Q: The target is 2-amino-4-hydroxy-6-hydroxymethyldihydropteridine diphosphokinase, with this sequence: MEPKVVEAYVGLGSNFGDRESFLQQAVSKLDSHPHISVIASSSIFETEPVGYLDQDSFLNMVIQMDTSLEPEPLLDTLLAIEKELGRTREIRWGPRTIDLDLLLYGRESINTPTLTVPHPRMTERAFVMVPLVELVHRSQDALFASLTEQLEKLEGKEGVTLWKKTQLLKESGLFAN

The starting design is a 63-residue minibinder: MKLTKKEKRRLLNRLERMVDRAEKQLRRMLAEGASEEEYEEAKARLYAAVEAAEKRVQRLISQ

Here is the predicted structure of the unmutated complex.
Amino acid sequence: MEPKVVEAYVGLGSNFGDRESFLQQAVSKLDSHPHISVIASSSIFETEPVGYLDQDSFLNMVIQMDTSLEPEPLLDTLLAIEKELGRTREIRWGPRTIDLDLLLYGRESINTPTLTVPHPRMTERAFVMVPLVELVHRSQDALFASLTEQLEKLEGKEGVTLWKKTQLLKESGLFAN
Amino acid sequence: MKLTKKEKRRLLNRLERMVDRAEKQLRRMLAEGASEEEYEEAKARLYAAVEAAEKRVQRLISQ
């Protein structure tokens, strides 16, 4: 009996400490999971801070992965990684050092109290859409073409700028073989 | 007060970030077993902050 493998997309964000290092550690922890295989990653992007009030800007990226986990066990895995990497001393329920968000899980629509897929309002969030579309803009898939079109019209995208170019997307050329 | 294109872009991105983080916090609280009292208090506080921010941004953009 073969487990079903689903193509999923996960958004990663960090605005504390060595932000790039936290992103890399999260990707590594995901890829080491026995039921997850990281297939591609976007470049890392930075969202402009607002004046002097915002000391640390966010770094965001998106990964494409294959998984045999059902959505809720996958969410549990994402939250566990956030907890392992989180070292905040301030607020029990506040922001963590790394955010992992399930953006897409195959073509499923999920709406439970703990999980909404596609990720809520993602098409309105430049810091999600810029890295996601970088991964998928060459796809013939109708959803991905629609996302690419929506990014072109999205206000705010110019405030999300390249921080570090991905080597996985460019070097490997792995866009599903 | 008139906003530059850059200032408008930054305000919109900040607002969306604020909403995203509020939603994430509330969902994390549900998934990780926060009490009903903790959840309702956070929900009220976060939604009030989001609403205030949305009103401020709307005023700035339409002036």

How does it sit?

A: All structures and outcomes here are computed, with no experimental measurement behind them. The binder lays its first helix across the target. One end meets target Val50 and Glu155, the middle faces target Phe58, Asp101, Arg125 and Phe127, and the far end, with the following loop and the start of the second helix, gathers around target Trp93.

Q: The first candidate is p.Arg9Lys + p.Arg21Val. Binder Arg9 forms salt bridges with target Glu48 and Glu158, and binder Arg21 rests on target Phe58. What happens?

A: The modelled interaction gets much weaker, and no reliable pose emerges. Valine's short reach may matter, but the two swaps cannot be separated.

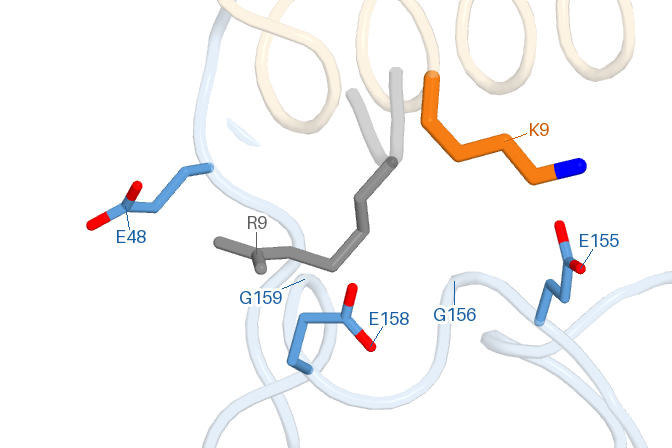
The p.Arg9Lys swap near target Glu48 and Glu158, with the old side chain gray, the new one orange and target residues blue. Throughout, dashed lines are the polar contacts of just the one model drawn; the description keeps to bonds found in a majority of the models.

Q: What about p.Leu12Arg + p.Arg17Gly + p.Met29Phe? Leu12 touches target Glu155 and Met29 target Trp93, while Arg17 hydrogen-bonds to target Thr47 and Asn60 and lies against Phe58 and Phe127.

A: This is predicted to destabilize the complex greatly, leaving the binder's placement uncertain. Glycine removes a well-connected side chain and favors helices poorly, making it a plausible suspect.

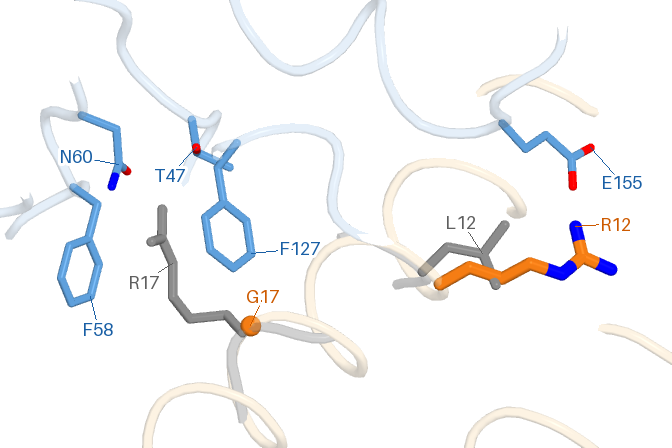
The p.Arg17Gly and p.Leu12Arg swaps, superimposed on the earlier design near target Phe58, Phe127 and Glu155.

Q: And p.Glu23Tyr + p.Ala34Gly? Glu23 pairs with target Arg125, and Ala34, in the binder's loop, touches target Trp93.

A: The modelled interaction weakens sharply, with no dependable pose. A lost charge pair or a looser loop could be responsible.

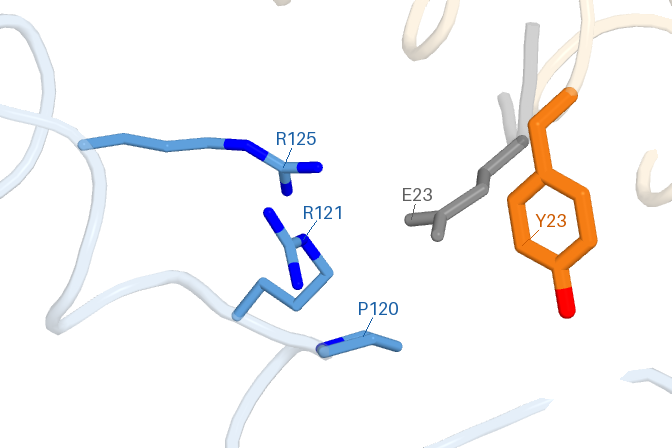
The p.Glu23Tyr swap beside target Arg121 and Arg125.

Q: Next is p.Lys6Leu + p.Asp20Glu + p.Glu23Met. Lys6 grazes target Glu48. Asp20 and Glu23 both pair with target Arg125, and Asp20 also hydrogen-bonds to target His119 and sits near Asp101.

A: Heavy destabilization is predicted, again without a trustworthy pose. Possibly the longer acid at binder position 20 presses toward target Asp101 while position 23 loses its attraction to Arg125.

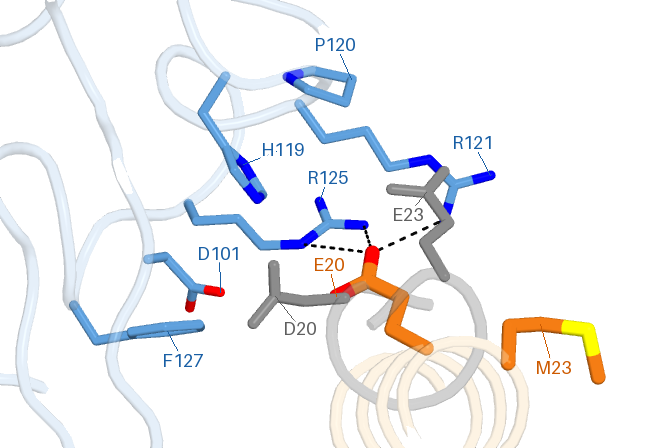
The p.Asp20Glu and p.Glu23Met swaps near target Asp101, His119 and Arg125.

Q: What does p.Asp20Gln do alone, given that same aspartate between target Asp101 and Arg125?

A: The modelled interaction gets stronger, and this becomes the best design so far. Gln20 gives up the salt bridge and the bond to target His119, but hydrogen-bonds to Asp101 and still lies against Arg125 and Phe127. The neutral amide probably helps by turning a repelling neighbor into a partner.

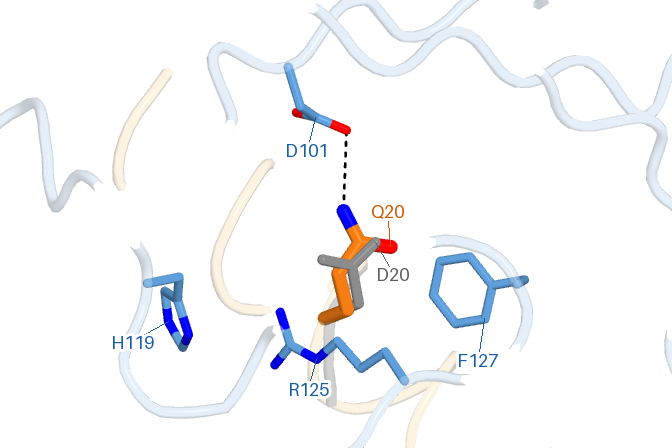
The p.Asp20Gln swap among target Asp101, His119, Arg125 and Phe127.

Q: Building on that, what of p.Arg17Ser + p.Lys24His + p.Ala53Thr? Arg17 bonds to target Thr47 and Asn60, Lys24 bridges target Glu82 and Asp101, and Ala53 has no steady partner.

A: The set is predicted to destabilize the complex severely. Ser17 retains only target Phe58, His24 replaces the salt bridges with hydrogen bonds, and Thr53 brushes target Leu53. Serine may be too small to cover the two target phenylalanines.

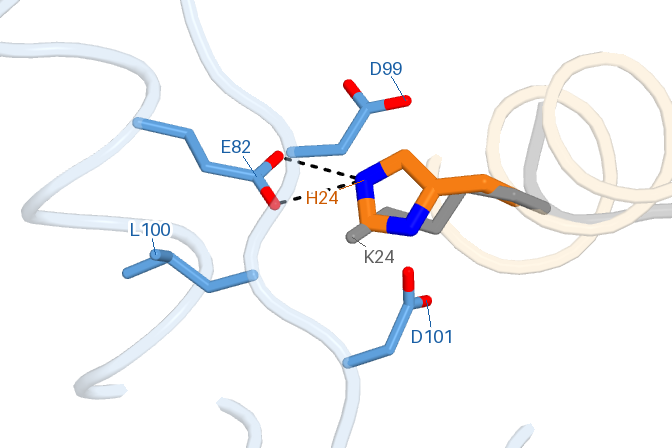
The p.Lys24His swap near target Glu82, Asp99 and Asp101.

Q: How about p.Arg14Gln + p.Arg56Lys? Arg14 lies on target Val50, Leu53 and Phe58 and pairs with Asp54. Arg56, in the second helix, hardly reaches target Tyr52.

A: Together they are predicted to stabilize the complex, and both carry forward. Gln14 rests on target Pro49 and hydrogen-bonds to the Val50 backbone, while Lys56 lies on target Tyr52 and bonds to its backbone. Both seem to suit this loop's exposed backbone, though their shares are unknown.

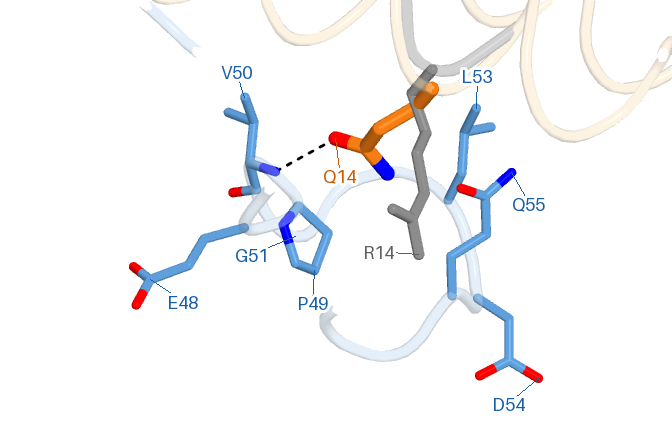
The p.Arg14Gln swap beside target Pro49, Val50 and Gln55.

Q: And p.Arg10Gln, where the arginine touches target Val50 and Gly159?

A: The modelled interaction is essentially unchanged, so the swap is not kept. Gln10 still touches target Val50 and bonds to the Glu48 backbone, suggesting that the charge is dispensable here.

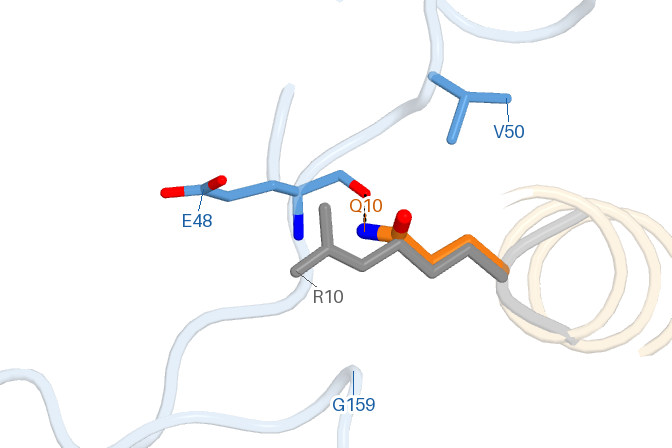
The p.Arg10Gln swap near target Glu48, Val50 and Gly159.

Q: Consider p.Leu11Phe + p.Gln20Asn + p.Arg27Lys. Leu11 touches target Leu53, Gln20 bonds to target Asp101, and Arg27 rests on target Thr114.

A: The modelled interaction gets weaker. Phe11 spreads over target Val50, Tyr52 and Leu53, and Lys27 adds a bond to target Thr116. However, Asn20 bonds to target Arg125 instead of Asp101, and binder Gln14 loses its earlier loop contacts. The shorter amide or the bulkier ring may be the cost.

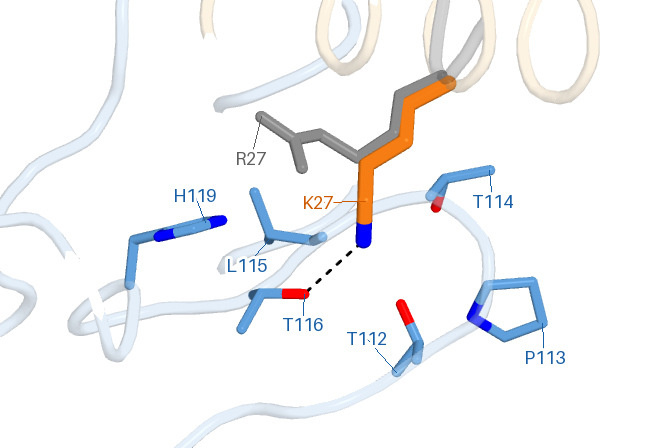
The p.Arg27Lys swap near target Thr114 and Thr116.

Q: What follows from p.Arg17His + p.Lys24Ala + p.Ala42Lys? Arg17 bonds to target Thr47 and Asn60, Lys24 pairs with target Glu82 and Asp101, and Ala42 has no stable contact.

A: Predicted stability holds about level, and the best design so far stands. His17 loses the hydrogen bonds but covers target Thr47, Phe58 and Phe127, Ala24 touches target Asp99, and Lys42 reaches target Trp93. Covering the aromatic rings may matter more than those polar links, although Lys42 could be compensating.

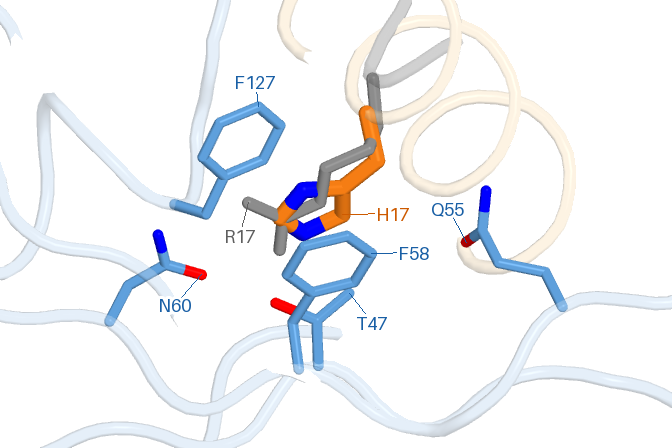
The p.Arg17His swap near target Thr47, Phe58, Asn60 and Phe127.

Q: Then p.Leu11Tyr + p.Ala31Ile + p.Leu60Ile? The old residues touch target Leu53, Thr114 and Tyr52, respectively.

A: These are predicted to destabilize the complex. Tyr11 adds target Val50 and Tyr52, Ile31 adds target Leu75 and Leu79, and Ile60 stays on Tyr52. Elsewhere, binder Leu3 leaves Tyr52 and binder Glu38 loses its bond to target Trp93. Perhaps the extra bulk disturbs the fit.

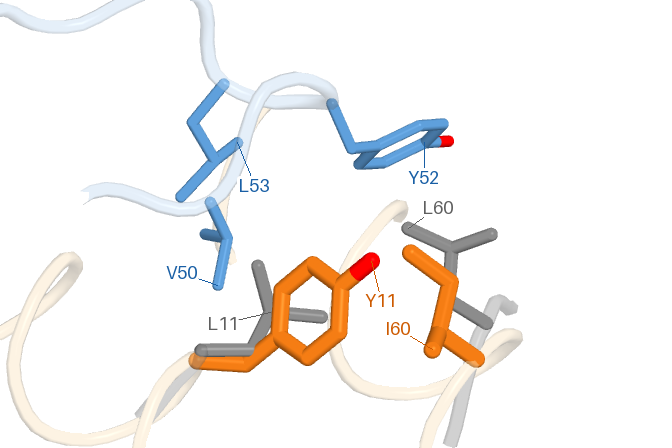
The p.Leu11Tyr and p.Leu60Ile swaps beside target Val50, Tyr52 and Leu53.

Q: What about p.Gln14Tyr + p.Arg21Tyr + p.Glu38His? Gln14 bonds to the target Val50 backbone, Arg21 touches target Phe58 and pairs with Asp99, and Glu38 links to target Arg92 and Trp93.

A: The modelled interaction becomes far weaker, and the binder shifts. Tyr14 merely rests on target Val50, Tyr21 moves to target Arg92, Trp93 and Arg96, and His38 has no lasting partner. Losing polar anchors along the interface probably lets it slide.

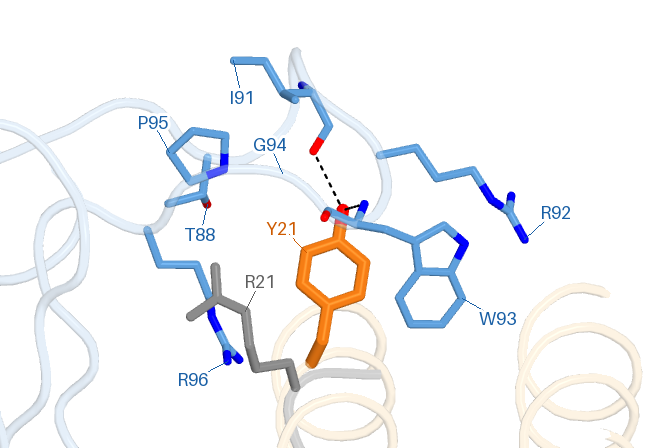
The p.Arg21Tyr swap near target Arg92, Trp93 and Arg96.

Q: And p.Leu11Glu alone, replacing the leucine against target Leu53?

A: Destabilization is predicted. Glu11 finds no steady contact, and binder Leu3 and Arg10 come away from target Tyr52 and Val50. A charged group likely suits this hydrophobic patch poorly.

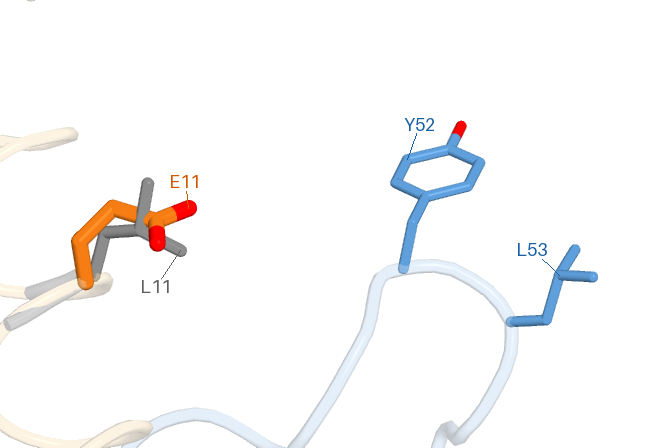
The p.Leu11Glu swap near target Tyr52 and Leu53.

Q: Take p.Arg9Gly + p.Leu12Arg + p.Met18Ile. Arg9 now pairs with target Glu155, Leu12 has no steady partner, and Met18 skims target Gln55.

A: The modelled interaction strengthens, and all three enter the best design so far. Gly9 makes little contact, Arg12 takes over the salt bridge to target Glu155, and Ile18 settles against target Leu53 and Gln55. The relocated charge or the added packing could explain it. Arg12 also appeared in an unfavorable candidate, so its context matters.

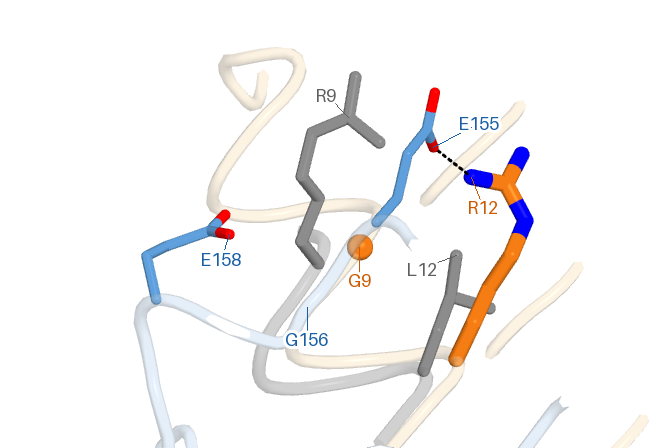
The p.Arg9Gly and p.Leu12Arg swaps near target Glu155 and Glu158.

Q: From there, what of p.Arg10Gln + p.Arg17His + p.Arg27Gln? Arg10 touches target Val50, Arg17 bonds to target Thr47 and Asn60, and Arg27 to target Thr112, Pro113 and Thr116.

A: The modelled interaction barely changes, and none is kept. Gln10 bonds to the target Glu48 backbone, His17 again covers target Phe58 and Phe127, and Gln27 bonds to the target Thr114 backbone. These arginines appear replaceable by residues that maintain contact.

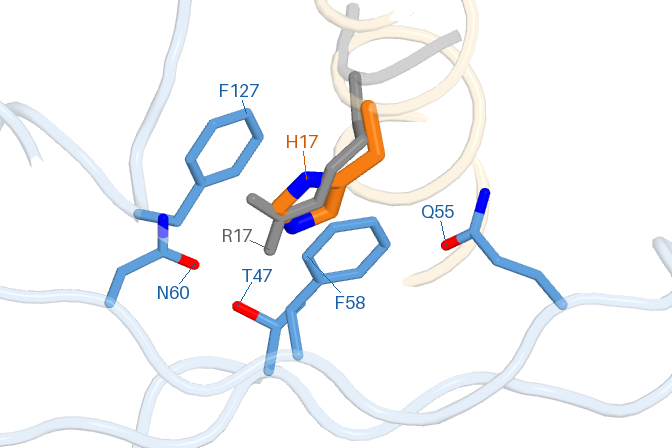
The p.Arg17His swap among target Thr47, Phe58 and Phe127.

Q: How does p.Glu16Gly + p.Val19Glu fare? Glu16 pairs with target Arg121 and Arg125, while Val19 only brushes Arg125.

A: The pair is predicted to destabilize the complex. Glu19 picks up both salt bridges, but Gly16 scarcely reaches the target, and binder Asn13 loses target Ala126. Moving the charge apparently cannot make up for lost packing or a more flexible helix.

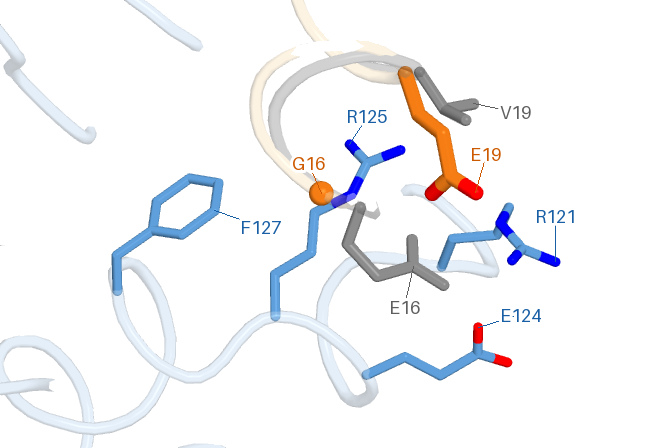
The p.Glu16Gly and p.Val19Glu swaps near target Arg121 and Arg125.

Q: And p.Leu11Ala + p.Glu16Gln + p.Glu32Trp? Leu11 now touches target Val50, Tyr52 and Leu53, Glu16 pairs with target Arg121 and Arg125, and Glu32 rests on target Trp93 and pairs with Arg96.

A: The modelled interaction gets much weaker, and the binder adopts a different pose. Ala11 and Gln16 have no steady partners, while Trp32 lands among target Asp101, His119, Arg125 and Phe127. Removing several anchors together probably undoes the original arrangement.

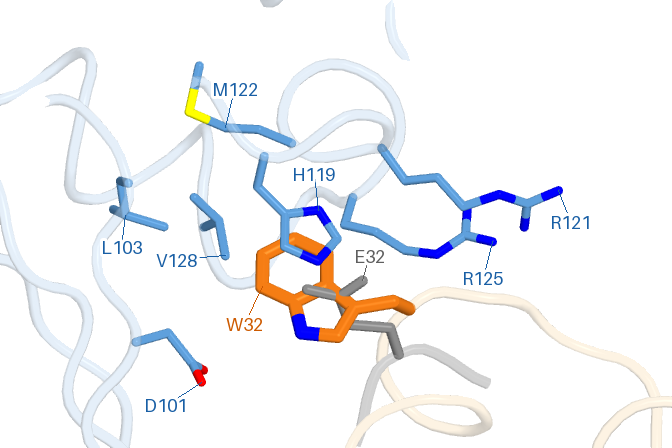
The p.Glu32Trp swap near target His119, Arg121 and Arg125, with the two binders superimposed.

Q: Which design comes out best overall?

A: The one carrying p.Arg9Gly + p.Leu12Arg + p.Arg14Gln + p.Met18Ile + p.Asp20Gln + p.Arg56Lys. Its modelled interaction is far stronger than the starting design's, and its interface is confidently predicted.

Its sequence is: MKLTKKEKGRLRNQLERIVQRAEKQLRRMLAEGASEEEYEEAKARLYAAVEAAEKKVQRLISQ

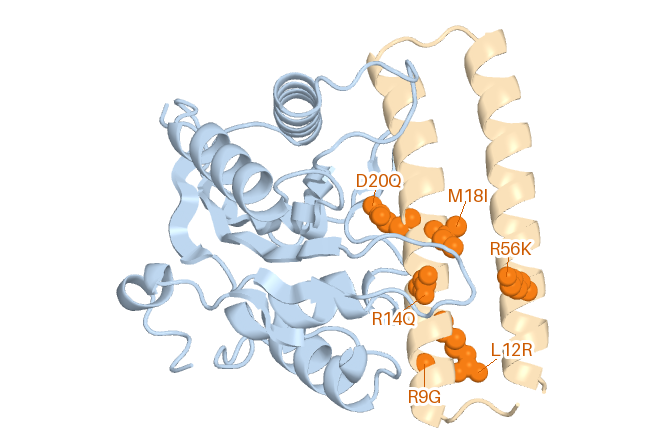
The final complex, with the target pale blue, the binder pale orange and side chains that differ from the start as orange spheres.

Q: What does this target want from a binder?

A: The clearest predicted preferences come from single swaps: neutral glutamine at binder position 20, facing target Asp101, and leucine rather than an acid at 11, facing target Leu53.

The rest is less certain, resting mostly on combined swaps. The predictions favor Gln14 and Lys56 bonding to the backbone of the target's Val50 to Tyr52 stretch, with Ile18 packed nearby. Position 17 seems to need enough side chain to cover target Phe58 and Phe127, either arginine or histidine. Complementary charges suit binder Arg12 at target Glu155, binder Glu16 at target Arg121 and Arg125, and binder Arg21 at target Asp99. Binder Glu23 by target His119, and Glu32 and Glu38 around target Trp93, also look worth keeping, whereas positions 10, 24 and 27 tolerate some change.

The predictions disfavor an acid at binder position 20, a charge at 11, and tiny residues at 16 or 17. Candidates with aromatic rings at 11, 14 or 21 also fare worse, even when those rings touch more of the target.